# A nanobody against a MaoC family dehydratase

The binder covers a patch of strands and nearby loops on a MaoC family dehydratase from a Chloroflexota bacterium. Every structure and binding outcome here comes from computation, not experiment.

Target: MVIKTENLIGRSAEVTTKITSEVISRFAELCGDENPIHLSDEAAALQGFKGRIAHGVLQASFLSAIVGMELPGPGSVLQQMELKWLKPCYVGDEIRISLEITEAHESVQTVICKALITNQRGEVISRGRLQVGVGGLHG

Starting nanobody: QVQLQESGGGLVQAGGSLRLSCKASGITLSSYRTTWYRQAPGKERELVALITTDGSTNTVDSVKGRFTISRDNVQNTVYLEMNNLKPEDTAVYYCNALKLVTEEQYWGQGTQVTVSS

In silico complex, binder last:
């Protein structure tokens, strides 16, 4: 079944999540990236950060969750992600992960999404572009 | 030039009400996510409420039920109606407009709200 994709352009979704030291520690353990800049304020300070920073790829995992659960939602397939990190994400930050469909390609059943991640101070900390297969969505 | 101009702040007693306005020139606010932030003395700026391009709204728990964000597309103005104000609501309130697809972001200069007990 072919999904009409032009109706998807302009649709958006967002999720807010708080970045705690526990979240970072569990992610470090899960993926094996225990770089001290994520786990020690002192180690992070030696590198010029104000304190421990979250893994950049933890932000990507939240984008994956929005794609799979919200927009386009279950049945979609994340095919490509480009993510640029512009500012650090610190312990205690609350981030808002926003995604919008900007292009739709019906013949190949894909959409292109723009992503932006902002913190509670209104700073843009990351931006991204995602390619998502939508042929598996229920019409 | 893009400008966001906040107004409507002032001194009010606890339990009182204020309505803040964010009037835009140079952009059409209905094409932007418009957010009210606030910054209390000695604290970091924090999100209070937002309205999306489709008109959906979101407010943080600490002000839920007391603050309401709305948009008037004819006046190109976003409002923050603040009821049952508390001293902890004392802050400079800033209007922010963000367009995700272009990554354009604009800030107003802020309007002071002071809530006395």

Residues are numbered sequentially along each chain, not by an antibody scheme. Each trial mutates the template, the best nanobody so far, and is compared with it.

1. Problem: In the binder's CDR3, L100 lies against target S98, E100, K114 and L116, and V101 against target E100 and T102. What does L100T/V101L do? Solution: Predicted affinity falls sharply, and no reliable bound structure emerges. Threonine may supply too little nonpolar surface, or leucine may fit poorly beside it.

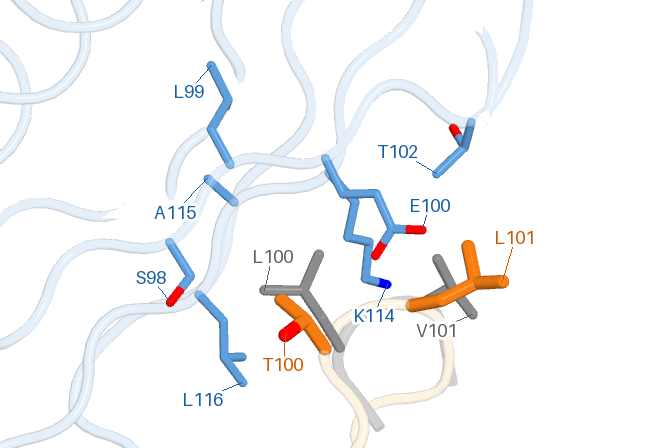
L100T/V101L near target S98, E100, T102, K114 and L116, with old side chains gray, new ones orange and target residues blue. Dashes in these pictures mark polar contacts in a single prediction; a bond that most other predictions lack is treated as absent in the text.

2. Problem: Binder V101 rests on target E100 and T102, while Q105, also in CDR3, grazes target G122 and V124. How does V101Y/Q105Y fare? Solution: It is predicted to be strongly deleterious, leaving the binding mode uncertain. Crowding by tyrosine at the more closely packed position 101 is plausible.

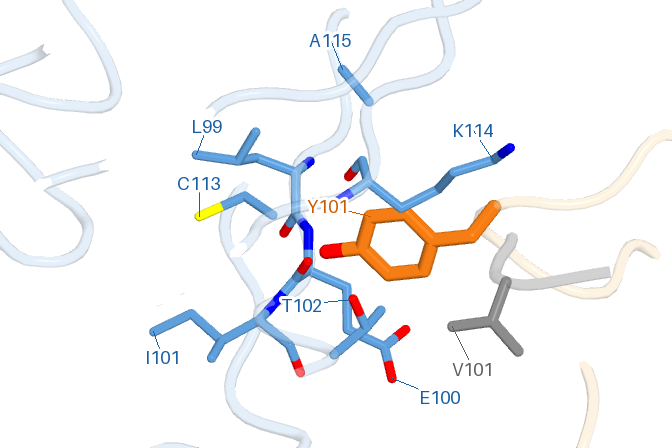
V101Y, overlaid on the template's pose, near target E100, T102 and K114.

3. Problem: Binder L100 sits on the target's strands, and CDR3's E103 contacts target L116 and forms salt bridges with K114 and R127. What follows from L100Y/E103Q? Solution: The modelled interface deteriorates badly, with no dependable placement. Neutral glutamine cannot form salt bridges, and tyrosine may be too bulky; either could be responsible.

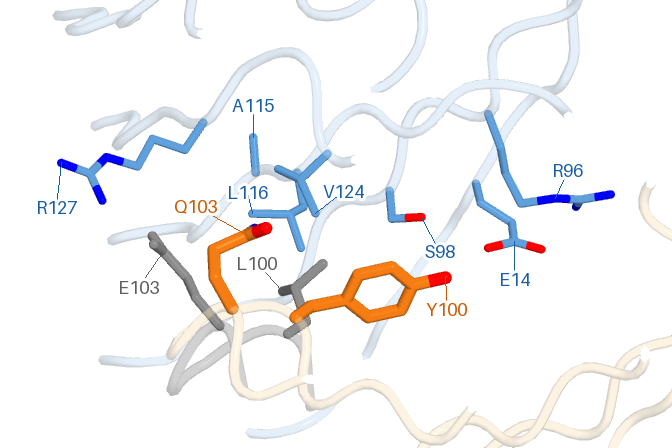
L100Y/E103Q, overlaid on the template's pose, near target S98, L116 and R127.

4. Problem: Binder L100 and V101 together cover target S98, E100, T102, K114 and L116. What is the effect of L100F/V101A? Solution: It is predicted to be very harmful, and the nanobody cannot be placed with confidence. A rigid ring may not fit where leucine does, even with a smaller neighbor.

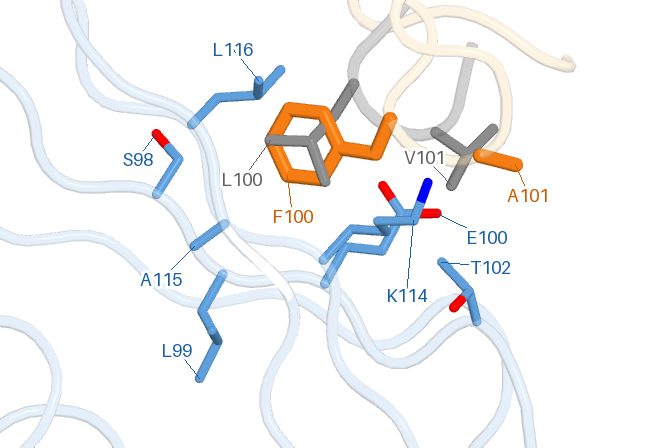
L100F/V101A near target S98, E100, T102, K114 and L116.

5. Problem: Binder V101 touches target E100 and T102, and Q105 brushes target G122 and V124. What happens with V101A/Q105R? Solution: Predicted affinity decreases greatly, and the pose is unresolved. Alanine offers less packing, and arginine adds positive charge near a surface bearing several basic residues, but neither explanation is tested alone.

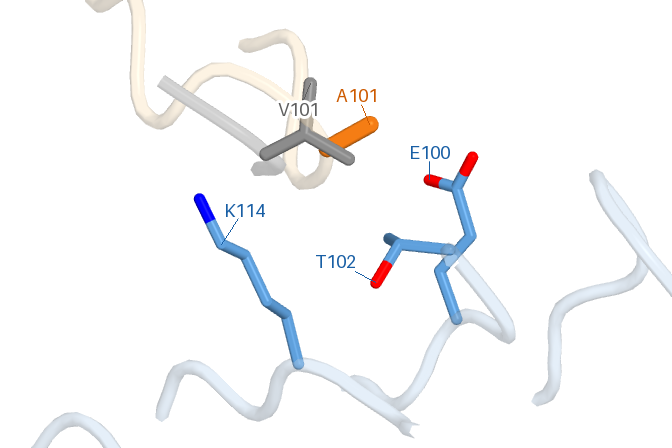
V101A near target E100, T102 and K114.

6. Problem: Binder L100 contacts target S98, E100, K114 and L116, and E103 pairs with target K114 and R127. Where does L100F/E103V lead? Solution: The pair is predicted to be severely deleterious, with no trustworthy complex. As in trial 3, an aromatic ring arrives as an acid leaves, so crowding and lost charge pairing remain inseparable suspects.

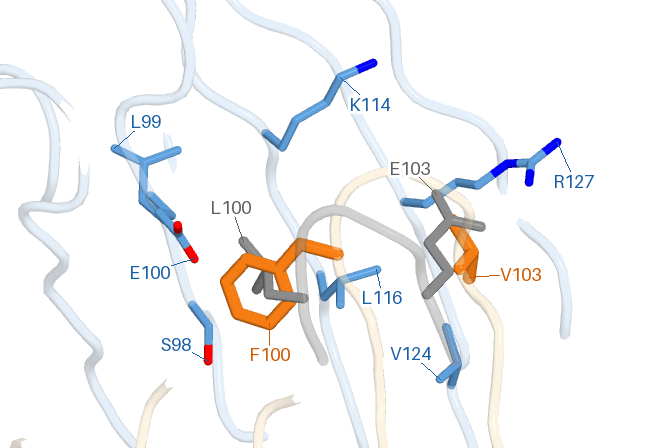
L100F/E103V near target S98, K114, L116 and R127.

7. Problem: Binder T53, in CDR2, has no consistent target contact, while V101 leans on target E100 and T102. What does T53K/V101A do? Solution: Predicted affinity rises, and this becomes the template. Binder K53 forms a salt bridge with target E100 and a hydrogen bond to the G10 backbone, while A101 only skims the surface. Binder R33 gains a hydrogen bond to target T118, and L47 settles against target Q120. Lysine's reach and charge probably drive the gain, though T53K is never tried alone.

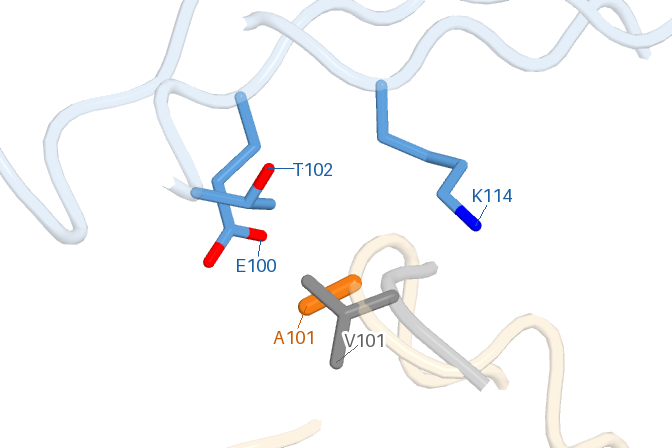
V101A near target E100, T102 and K114.

8. Problem: In the binder's CDR2, L50 lies against target R96 and D54 grazes target S12. How does L50F/D54N compare? Solution: The modelled interface deteriorates sharply, and no convincing pose remains. Phenylalanine may crowd the target arginine, although a cost from asparagine cannot be excluded.

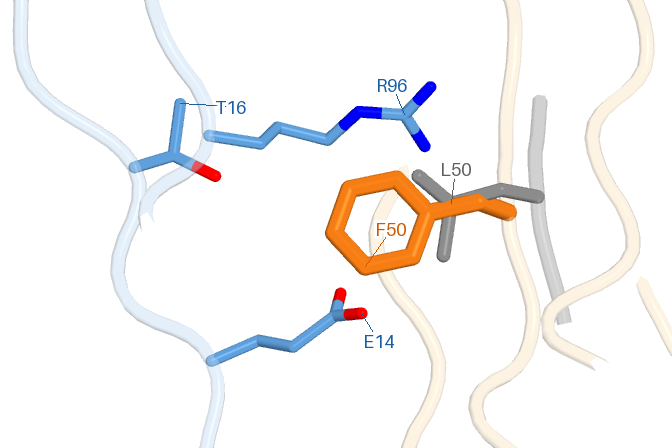
L50F near target E14, T16 and R96.

9. Problem: Binder D54 hardly reaches target S12, and L100 now contacts target S98, L99, E100, A115 and L116. What comes of D54Q/L100I? Solution: It is predicted to be beneficial, and both mutations are kept. Binder Q54 hydrogen-bonds to target S12, probably helped by its extra length. Binder I100 retains target S98, E100 and L116, while E103 loses its packing against target K114. The new hydrogen bond may outweigh the reduced packing.

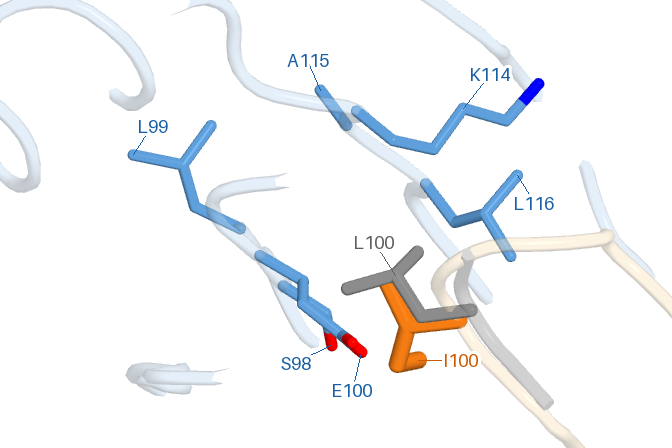
L100I near target S98, E100 and L116.

10. Problem: In the binder's CDR3, K99 brushes target L116, and Q105 brushes target G122 and V124. What does K99R/Q105D change? Solution: The pair is predicted to be neutral, so the template stays. Both new side chains remain peripheral, which may explain the tolerance. Binder I100 adds contacts with target K114 and A115, and A101 gains a backbone hydrogen bond to target K114, without evident benefit.

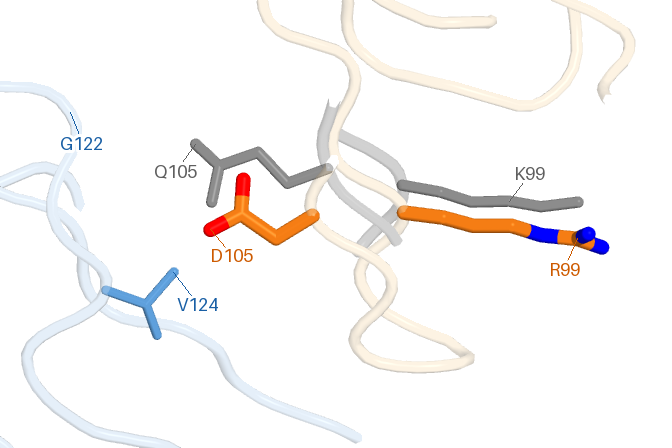
K99R/Q105D near target G122 and V124.

11. Problem: Binder R33, in CDR1, sits near target R96, forms a salt bridge with E14 and hydrogen-bonds to S98 and T118. Binder A101 touches target E100. What is the result of R33K/A101S? Solution: Predicted affinity falls steeply. Binder K33 keeps the salt bridge but neither hydrogen bond, probably because it lacks arginine's branched array of donors. Binder S101 gains a backbone hydrogen bond to target K114, and Q54 and I100 add contacts. However, binder L47 and K53 lose their bonds to the target backbone, and E103 loses its salt bridge with target K114.

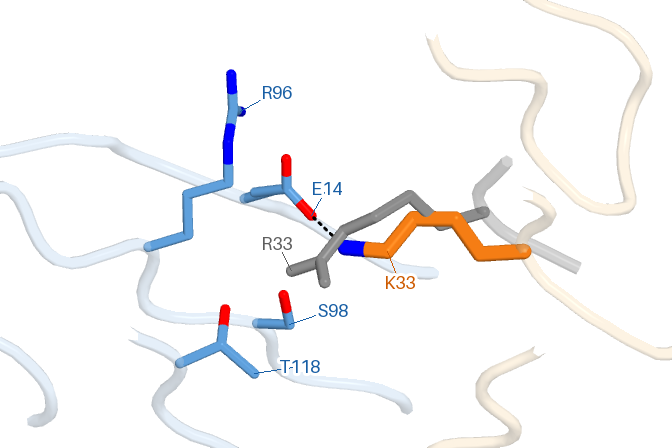
R33K near target E14, R96, S98 and T118.

12. Problem: Binder N58, in CDR2, grazes target R96, and I100 rests on target S98, E100 and L116. How does N58E/I100V fare? Solution: The modelled interface improves, giving a new template. Binder E58 forms a salt bridge with target R96, and V100 adds target K114 and A115 to its contacts. Binder E103 packs against target R127 but loses its salt bridge with K114. The new charge pair and a snugger fit by the smaller valine may both contribute.

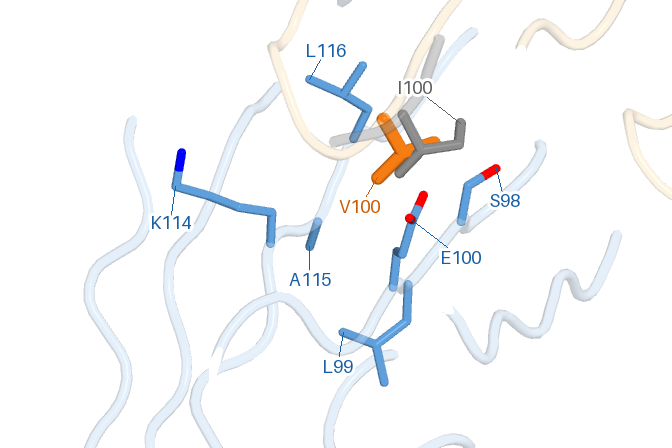
I100V near target S98, E100, K114, A115 and L116.

13. Problem: Binder R33 engages target E14, R96, S98 and T118, and A101 touches target E100. What does R33K/A101L do? Solution: It is predicted to be harmful. Binder L101 reaches target T102 and makes a backbone hydrogen bond to K114, but K33 again loses the bonds to target S98 and T118. Binder K53 and Q54 also lose hydrogen bonds, and E58 comes near the like-charged target E14. The repeated loss suggests that position 33 needs more than positive charge, though position 101 changes both times.

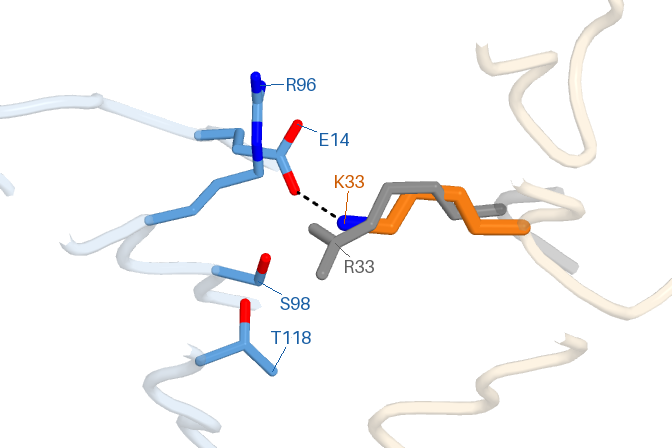
R33K near target E14, R96, S98 and T118.

14. Problem: Binder E58 pairs with target R96, and Q105 skims target G122 and V124. What follows from E58D/Q105Y? Solution: Predicted affinity holds about level, and neither mutation is adopted. Binder D58 preserves the salt bridge, suggesting that either acid serves. Binder Y105 lies against target V124, while R33 packs less on target E14. This tolerance of Q105Y points toward V101Y as the trouble in trial 2, albeit on a different template.

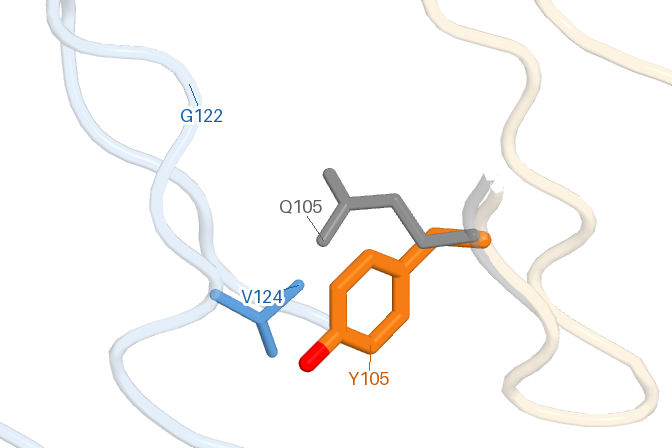
Q105Y near target G122 and V124.

15. Problem: Binder K99 has only glancing contact with target L116, and A101 rests on target E100. What happens with K99I/A101E? Solution: Predicted affinity decreases drastically, and no reliable pose is found. The new glutamate may be repelled by target E100, though isoleucine could also disturb CDR3.

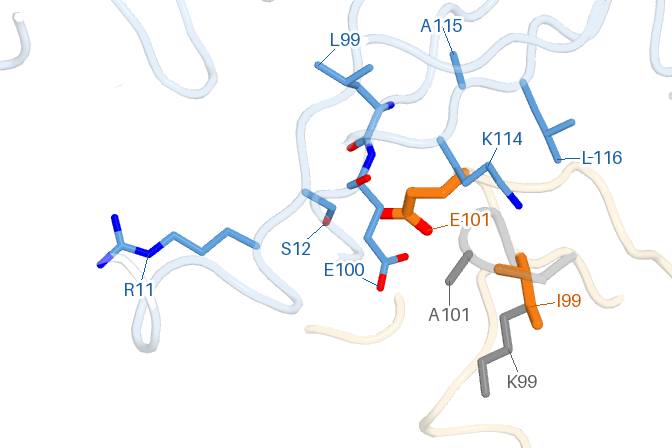
K99I/A101E, overlaid on the template's pose, near target E100, K114 and L116.

The best design comes from trial 12 and carries T53K/D54Q/N58E/L100V/V101A. Its interface is confidently modelled, and its predicted binding is far better than the starting nanobody's.

Final nanobody: QVQLQESGGGLVQAGGSLRLSCKASGITLSSYRTTWYRQAPGKERELVALITKQGSTETVDSVKGRFTISRDNVQNTVYLEMNNLKPEDTAVYYCNALKVATEEQYWGQGTQVTVSS

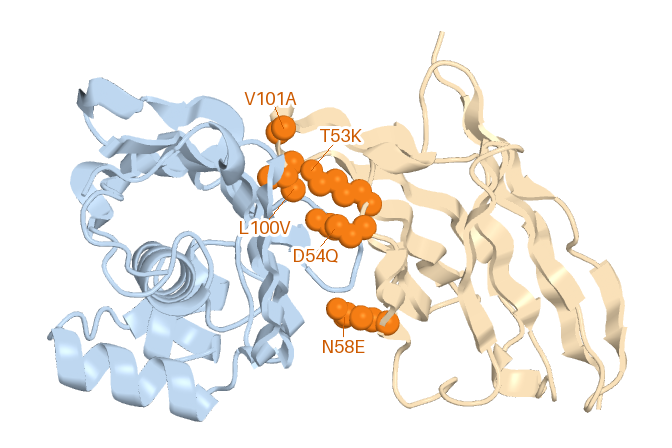
The final complex, with the target pale blue, the binder pale orange and side chains that differ from the start as orange spheres.

On the target's strands, the predictions favor matched charges and hydrogen bonds: binder R33 for target E14, S98 and T118, K53 for target E100 and G10, Q54 for target S12, and an acid at 58 for target R96. They also favor keeping binder E103 beside target R127 and L50 against target R96. Binder position 100 suits an aliphatic side chain over target S98 and L116, and 101 a small nonpolar one. Binder 105 tolerates some variety. Framework residues Y37, E44, R45, L47 and W107 hold the target's Q120–G122 loop but are never varied.

The predictions argue against aromatics at binder 50 or 100, threonine at 100, lysine at 33, large or polar residues at 101, and losing the acid at 103. Because every trial pairs two mutations, each of these preferences remains an inference.